The site addressed here, on a DivIVA domain-containing protein from Saccharothrix, posed a problem of mixed chemistry. Its helices and adjoining loops presented small alanine, threonine and valine side chains among larger polar, charged and aromatic ones, so a binder had to cover nonpolar surface while satisfying nearby hydrogen-bonding groups. The binder was a 113-residue nanobody, numbered sequentially rather than by an antibody convention. All structures and binding outcomes were computed predictions, and none was measured experimentally.

Target sequence: MSFTSHAGKVRDPTLPHAHRVSALKSCVQLYHPLGFQETLEFLRTTAGRFERDENALLAALEVLEQSRAAWQAAVAEYAERRRAEKRAGSRVPREPNPYRPTRWYG

Starting nanobody: QVQLVESGGGLVQPGRSLRLSCAASGYDISGNVVAWYRQAPGKQRELVASIFSSGYTNYADSVKGRFTISRDNGKNTVYLQMNSLKPEDTAVYYCNVIGTNYWGQGTQVTVSS

Modelled complex:
């Protein structure tokens, strides 16, 4: 199941809250730039107790989505820069490939 | 160029109030999550309060009921109203646009009798 499908479940008020929280954790499993537990703790610190609070849950998802979108943009920028570097004859990338995120994006 | 400038810190007695400001230039913060952090000597930096573009706010347990974060988008500024200050609130306070490296220089708050 895709990140977007899990995010849809987080936003679905017809689901039990616990199922919506599990969907947020599934989003983090698919995008965890700090590591799984560290990303969850960052969301909990920033947005609050999403296990019990619907507003905190939706806020946590928004923070995660904004970071994922910024990461996707970084991947796209890297791909374009690599094409330009290769056209100019550079065989060695000037910057690391961001495909596997190792930092918070956003 | 993006700048965040914290102000409003100072030396105050326990029980008193301070109001911190975080003024942004070169970046419109109205669409972002902005947070106040604090760091005391020898301790890790901790989140104090966050404010979301929707108006949703979140607070650390240690400051709930005493601190209020607010935003004035017309002035591109975020505030932290700190009431009932305690010696434990002594720290350098920083604002940050969540998910970015945009930080201010910090403002010192010292609560001492």
């Amino acid at each position: 199941m895709s990140f977007t499908s899990h995010a849809g479940k987080v936003r679905d008020p017809t689901l039990p809250h616990a199922h919506r929280v599990s969907a947020l954790k599934s989003c983090v499993q698919l995008y965890h730039p700090l590591g799984f537990q560290e990303t969850l703790e960052f969301l909990r610190t920033t947005a609050g107790r999403f296990e019990r609070d619907e507003n905190a849950l939706l806020a946590a998802l928004e923070v995660l989505e904004q970071s994922r979108a910024a990461w996707q943009a970084a991947v796209a920028e890297y791909a374009e820069r690599r094409r330009a570097e290769k056209r100019a004859g550079s065989r060695v990338p000037r910057e690391p490939n961001p495909y596997r995120p190792t930092r918070w994006y956003g | 160029q993006v700048q965040l400038v914290e102000s409003g810190g100072g030396l105050v007695q326990p029980g008193r109030s301070l109001r911190l400001s975080c003024a942004a230039s070169g970046y419109d913060i109205s669409g972002n999550v902005v947070a106040w952090y604090r760091q005391a000597p020898g301790k890790q930096r901790e989140l104090v309060a966050s404010i979301f573009s929707s108006g949703y706010t979140n607070y650390a347990d240690s400051v709930k009921g005493r601190f209020t974060i607010s935003r004035d988008n017309g002035k591109n500024t975020v505030y932290l109203q700190m009431n009932s200050l305690k010696p434990e609130d002594t720290a350098v306070y920083y604002c940050n646009v969540i998910g970015t490296n945009y930080w201010g220089q910090g403002t010192q708050v010292t609560v001492s009798s």

In the starting model, binder F52 and Y56 of CDR2 lay against the target, while S50, Y56 and N58 hydrogen-bonded to the backbone of target residues 45 to 47. Framework L47 met target T45, and I98 of CDR3 met target F42 and T46. Each round was compared with the parent sequence, meaning the best design up to that point.

## Round 1: Y56K

Binder Y56 hydrogen-bonded to the backbone of target A47 and rested against A47, N55, A56 and A59. Were the binder to take on Y56K, the predicted result would be a large loss of binding. No reliable pose emerged, and the mutation was dropped. A flexible, charged lysine probably could not replace a ring that both covered alanines and offered a hydroxyl.

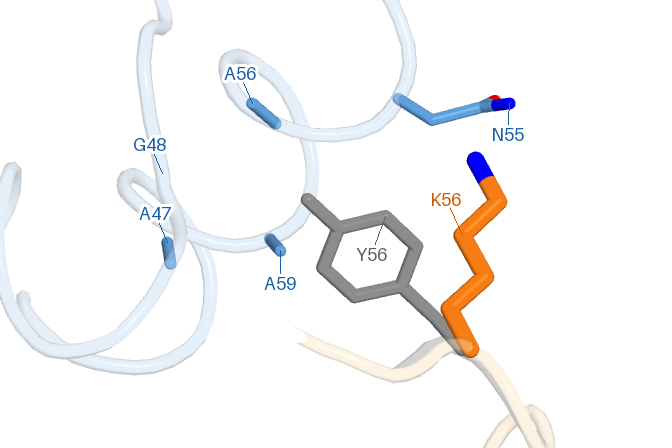
Y56K laid onto the parent's pose, with the old side chain gray, the new one orange and target A47, N55, A56 and A59 blue. Only one of the repeated predictions is pictured each time, with dashes for its possible hydrogen bonds; the text counts only contacts that most of the models share.

## Round 2: F52W

Binder F52, which contacted target T46, A47, A59 and V63, was altered to tryptophan. The modeled grip was thereby greatly loosened, with no dependable pose, and F52 was retained. Aromatic character alone was apparently insufficient, perhaps because the larger indole fitted this patch poorly.

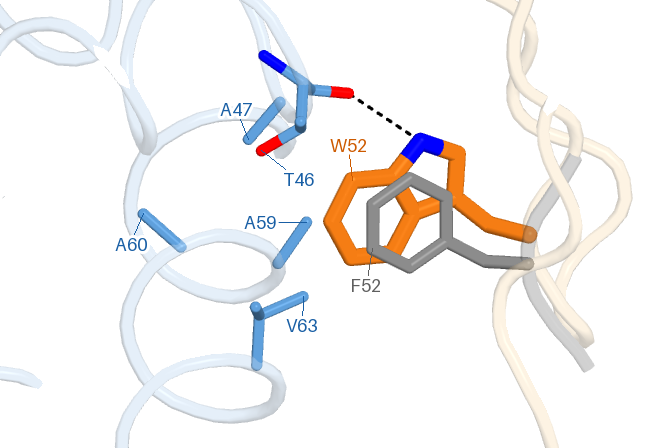
F52W near target T46, A47, A59 and V63.

## Round 3: G31S, N32F, V33I

In CDR1, G31 and N32 had no steady target contact, and V33 only grazed target T46 and V63. The modeled complex suggested that G31S, N32F and V33I together tightened binding, and this variant became the parent sequence.

S31 and F32 brushed target Q66, while I33 settled against E62, V63 and Q66. Binder N58 gained packing against target T46, and I98 lost it. Wider coverage of the target helix may have helped, but no single mutation could be credited.

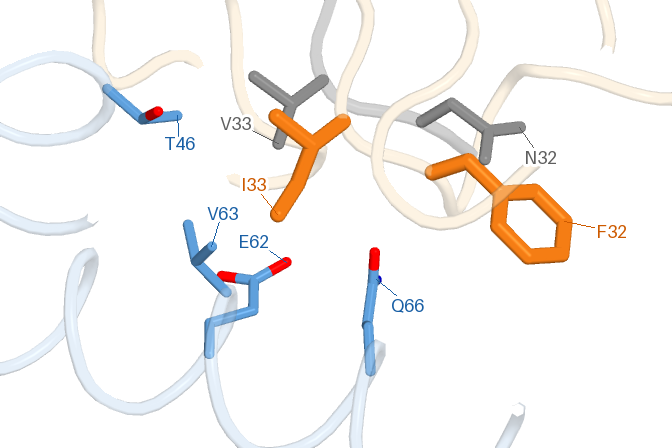
V33I and N32F near target T46, E62, V63 and Q66.

## Round 4: F52L, Y56L, T100F

Binder F52 now also reached target E62, Y56 still bonded to the A47 backbone, and T100 in CDR3 grazed target Y105. Following F52L, Y56L and T100F, predicted affinity decreased sharply. The variant had no trustworthy pose and was discarded. The leucines preserved hydrophobicity but probably not the flat contact surfaces of the rings.

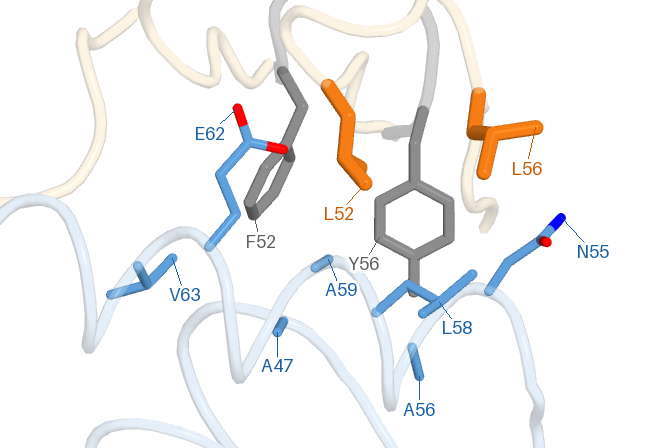
F52L and Y56L near target A47, N55, A59, E62 and V63.

## Round 5: I33L, F52S, Y56H

Binder I33 lay against target E62, V63 and Q66, and F52 and Y56 shared target A47 and A59. According to the prediction, I33L, F52S and Y56H made the binder far worse at holding the target. It could not be placed reliably and was set aside. Smaller, more polar residues at 52 and 56 likely left nonpolar surface uncovered.

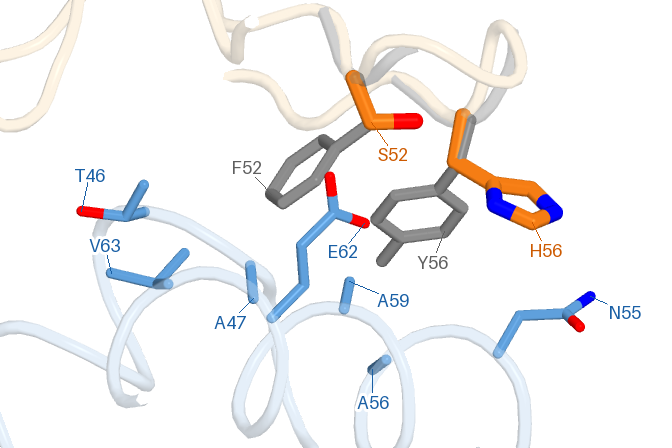
Y56H and F52S laid onto the parent's pose near target A47, N55, A59 and V63.

## Round 6: F32L, S53D, T100P

Binder F32, S53 and T100 lightly touched target Q66, E62 and Y105, respectively. With F32L, S53D and T100P, the binder was expected to bind less avidly, so the parent sequence stood.

L32 and D53 kept those faint contacts, and P100 grazed target G106. Repulsion between binder D53 and target E62, or a proline constraining CDR3, could have contributed.

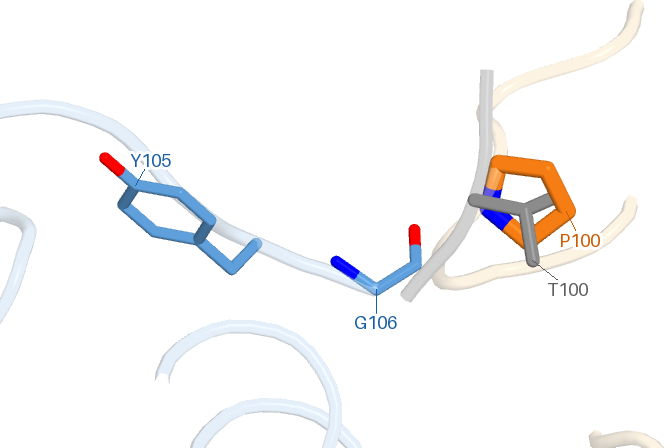
T100P near target Y105 and G106.

## Round 7: F52L

Binder F52 spanned target T46, A47, A59, E62 and V63. Were F52L adopted alone, the computed result would be a severe loss of binding. The pose became uncertain, and the mutation was rejected. This loss could have sufficed to explain round 4 and, with round 2, suggested a need for phenylalanine's particular shape.

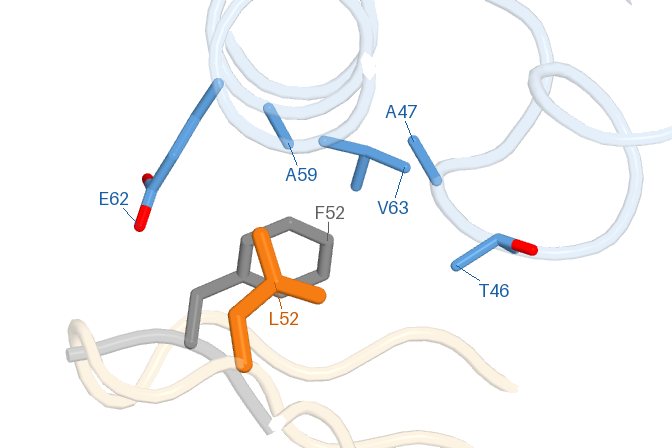
F52L near target T46, A47, A59, E62 and V63.

## Round 8: Y56Q, T100I

The binder was altered by Y56Q and T100I, at residues that had bonded to target A47 and skimmed target Y105, respectively. Its predicted grip was much loosened, leaving no credible pose, and neither mutation was kept. Glutamine could still donate a hydrogen bond, so the missing ring was a plausible cause.

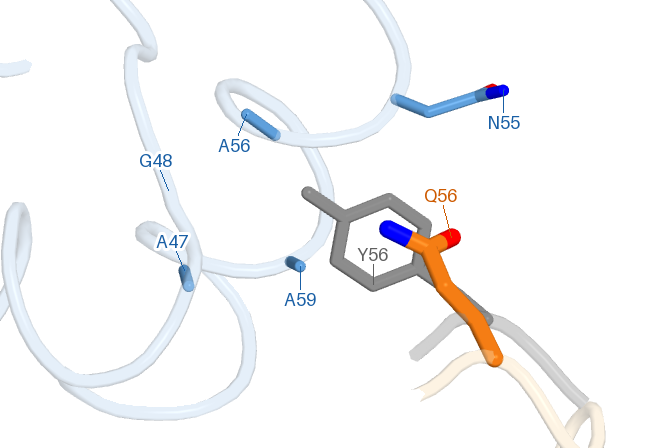
Y56Q near target A47, N55, A56 and A59.

## Round 9: Y56R, T100S, N101S

Binder Y56 covered target A47, N55 and A59, while T100 and N101 skimmed target Y105. The model suggested that Y56R, T100S and N101S greatly loosened binding. The variant lacked a reliable pose and was dropped. Like lysine, arginine probably suited the alanine-rich patch poorly, although the CDR3 mutations may have contributed.

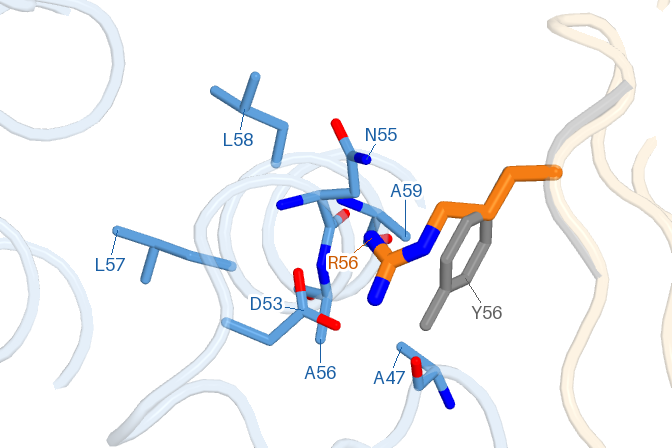
Y56R laid onto the parent's pose near target A47, D53, N55 and A59.

## Round 10: F52Y, Y56P

Binder F52 and Y56 both contacted target A47 and A59. Following F52Y and Y56P, computed affinity fell steeply, no pose was well supported, and the parent sequence remained. Proline removed the ring and hydroxyl at 56 and may have distorted CDR2, so tyrosine at 52 could not be judged separately.

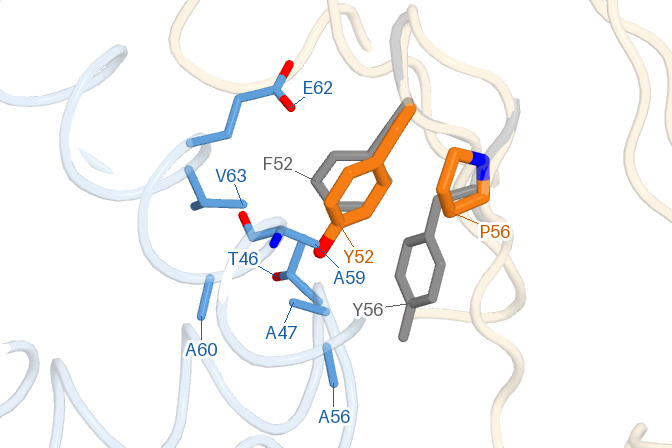
F52Y and Y56P laid onto the parent's pose near target T46, A47, A59 and V63.

## Round 11: S50R, S53F, Y56S

Binder S50 and Y56 bonded to the backbone of target T46 and A47, respectively, and S53 grazed target E62. According to the prediction, S50R, S53F and Y56S made the binder much worse at holding the target. It had no dependable placement and was discarded. Both backbone bonds were plausibly lost, since arginine was far longer than serine, and serine far shorter than tyrosine.

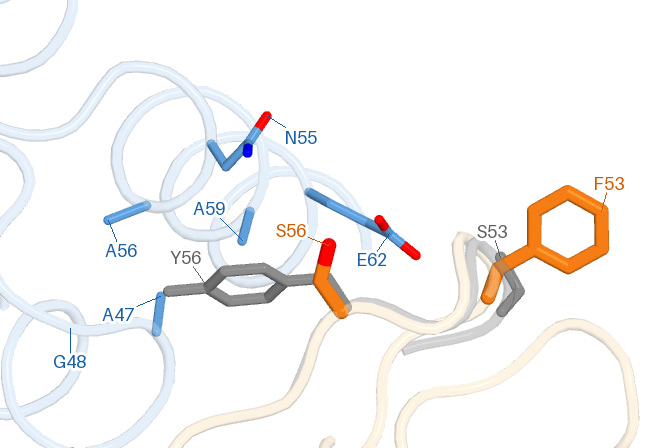
Y56S and S53F laid onto the parent's pose near target A47, N55, A59 and E62.

## Round 12: F52I, N101Q

Binder F52 sat against the target patch around A59 and V63, whereas N101 only brushed target Y105. With F52I and N101Q, the binder was expected to bind far less avidly. No convincing pose appeared, and both mutations were dropped. Branched isoleucine probably substituted poorly for the ring, though it was not tested alone.

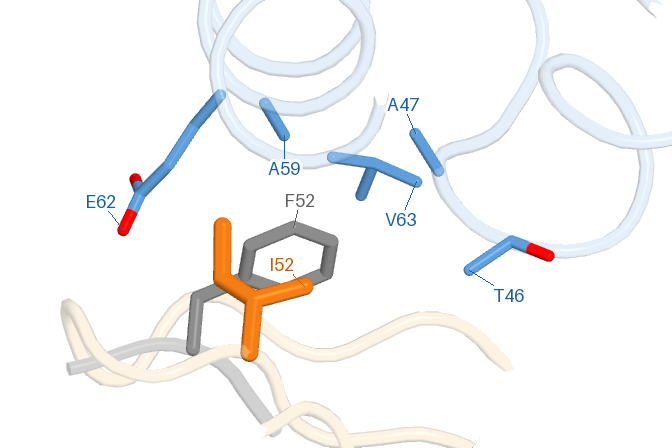
F52I near target T46, A47, A59, E62 and V63.

## Round 13: I33Y, F52L

Binder I33 and F52 shared target E62 and V63. Were the binder to take on I33Y and F52L, the modeled result would be a large loss of binding. The variant gave no reliable pose and was rejected. An added ring at 33 evidently did not compensate for the one removed at 52.

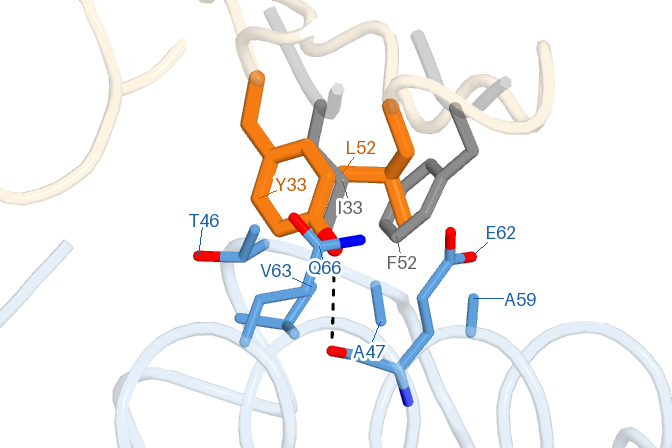
I33Y and F52L near target A59, E62, V63 and Q66.

## Round 14: F52I, V97R

Binder F52 extended from target T46 to V63, and V97 in CDR3 had no steady contact. The binder was altered by F52I and V97R. Its predicted grip was loosened, and the parent sequence was kept.

In a shifted pose, I52 retained only target A59 and E62, R97 grazed target G106, and I33 lost target E62. Binder S31 and S53 gained hydrogen bonds to target Q66, as did S54 to E62. These apparently did not offset the lost packing, and the contacts left unclear why the decline was milder than in round 12.

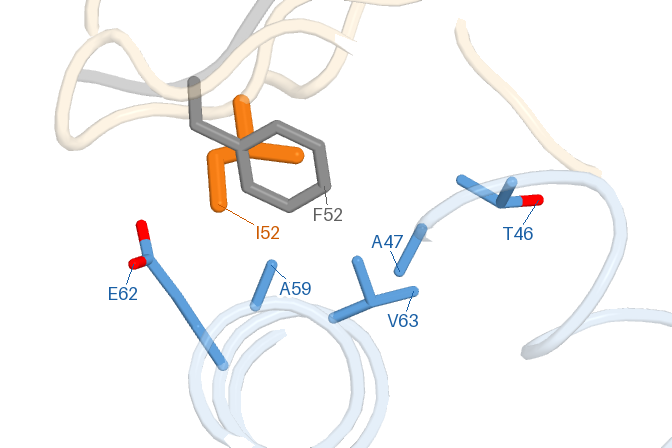
F52I near target T46, A47, A59, E62 and V63.

## Round 15: S31I, N96W

Binder S31 grazed target Q66, and N96 in CDR3 had no steady contact. The modeled complex suggested that S31I and N96W left binding about the same, so neither was carried forward. I31 still only brushed Q66, while W96 lay against target F42 and Y105. The contacts did not explain why this added aromatic packing brought no net benefit.

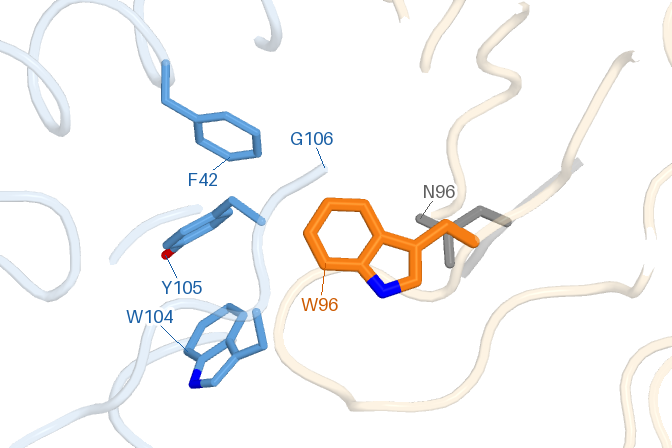
N96W near target F42, W104 and Y105.

## Round 16: S50W, F52L, S53R

Binder S50 bonded to the target T46 backbone, F52 covered the adjacent patch, and S53 skimmed target E62. Following S50W, F52L and S53R, predicted affinity dropped sharply, and the variant, lacking a credible pose, was discarded. F52L alone had done as much, which obscured any crowding by W50 or attraction between R53 and target E62.

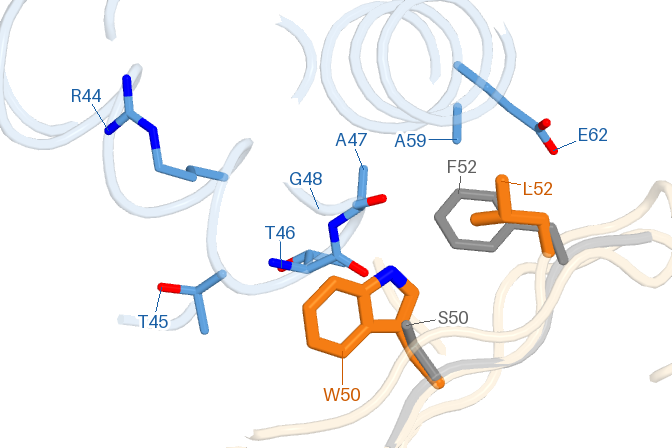
F52L and S50W laid onto the parent's pose near target T45, T46, A47 and A59.

## Round 17: F32L, S54N

Binder F32 grazed target Q66, and S54 in CDR2 made no steady contact. According to the prediction, F32L and S54N made the binder better at holding the target, and this variant became the parent sequence.

L32 still only grazed Q66, and N54 had no steady partner. However, binder V97 gained target Q66, and I98 gained target T46 and V63, suggesting an indirect reseating of CDR3. Neither mutation was isolated, and F32L had also accompanied the decline in round 6.

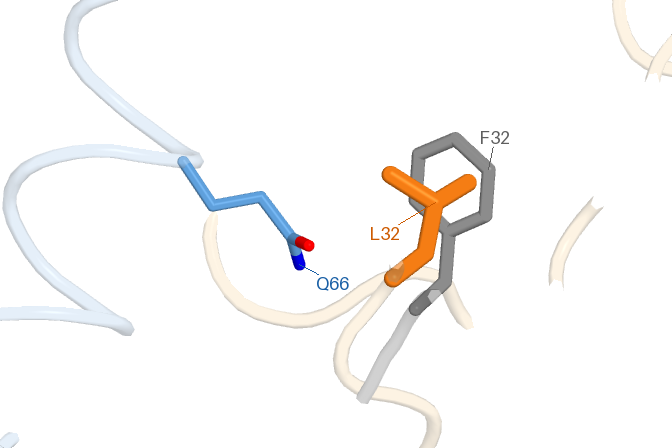
F32L near target Q66.

## Round 18: I33V

Binder I33 lay against target E62, V63 and Q66, with its backbone hydrogen-bonded to Q66. With I33V, the binder was expected to bind more avidly than the parent sequence, and the mutation was kept.

V33 gave up target V63 but retained the other contacts. Binder F52 and Y56 gained packing against target T46 and A56, respectively. Binder V97 lost target Q66, and hydrogen bonds from G99 and N101 to target S67 and W104 disappeared. The smaller side chain may have let the CDR2 rings seat more closely. This reversion also suggested that round 3 had improved through its other mutations, although the background had since changed.

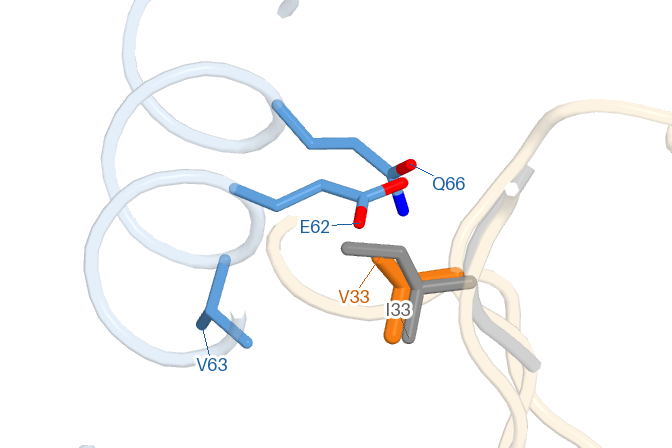
I33V near target E62, V63 and Q66.

## Final design and site preferences

The best design carried G31S, N32L and S54N relative to the start. It was predicted to bind far better, with a confidently modeled interface.

Final nanobody: QVQLVESGGGLVQPGRSLRLSCAASGYDISSLVVAWYRQAPGKQRELVASIFSNGYTNYADSVKGRFTISRDNGKNTVYLQMNSLKPEDTAVYYCNVIGTNYWGQGTQVTVSS

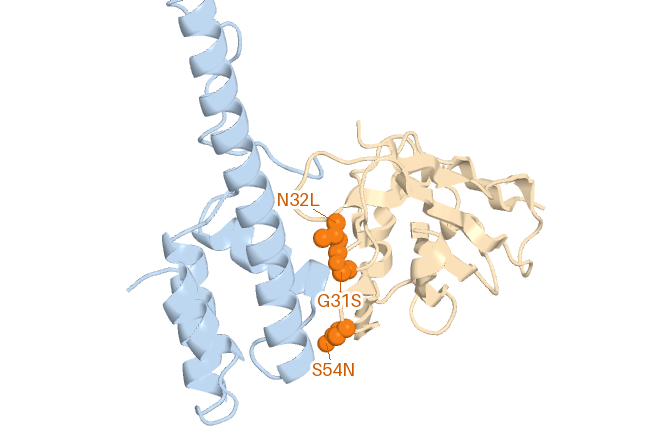
The final complex, with the target pale blue, the binder pale orange and side chains differing from the start shown as orange spheres.

The predictions favored an interface built on two binder rings: F52 against target T46, A47, A59, E62 and V63, and Y56 against target N55, A56 and A59, bonded to the A47 backbone. Every variant replacing either scored lower, although only F52W, F52L and Y56K were tested alone. Compact polar residues accompanied them, with binder S50 and N58 bonding to the backbone around target T46, and S53 to target E62.

Around this core, the favored design used aliphatic side chains: binder L32 and V33 at target Q66, L47 at target T45, and I98 at target F42, T46 and V63. Valine was preferred to isoleucine at 33 in the final background. Binder T100 and framework W103 added contacts with target A70 and Y105, respectively.

The predictions argued against resizing the ring at 52 or placing charged or nonaromatic residues at 56. Less certainly, they discouraged bulk at 50 and an acid facing target E62. They favored leaving the CDR2 rings intact and adjusting the residues around them.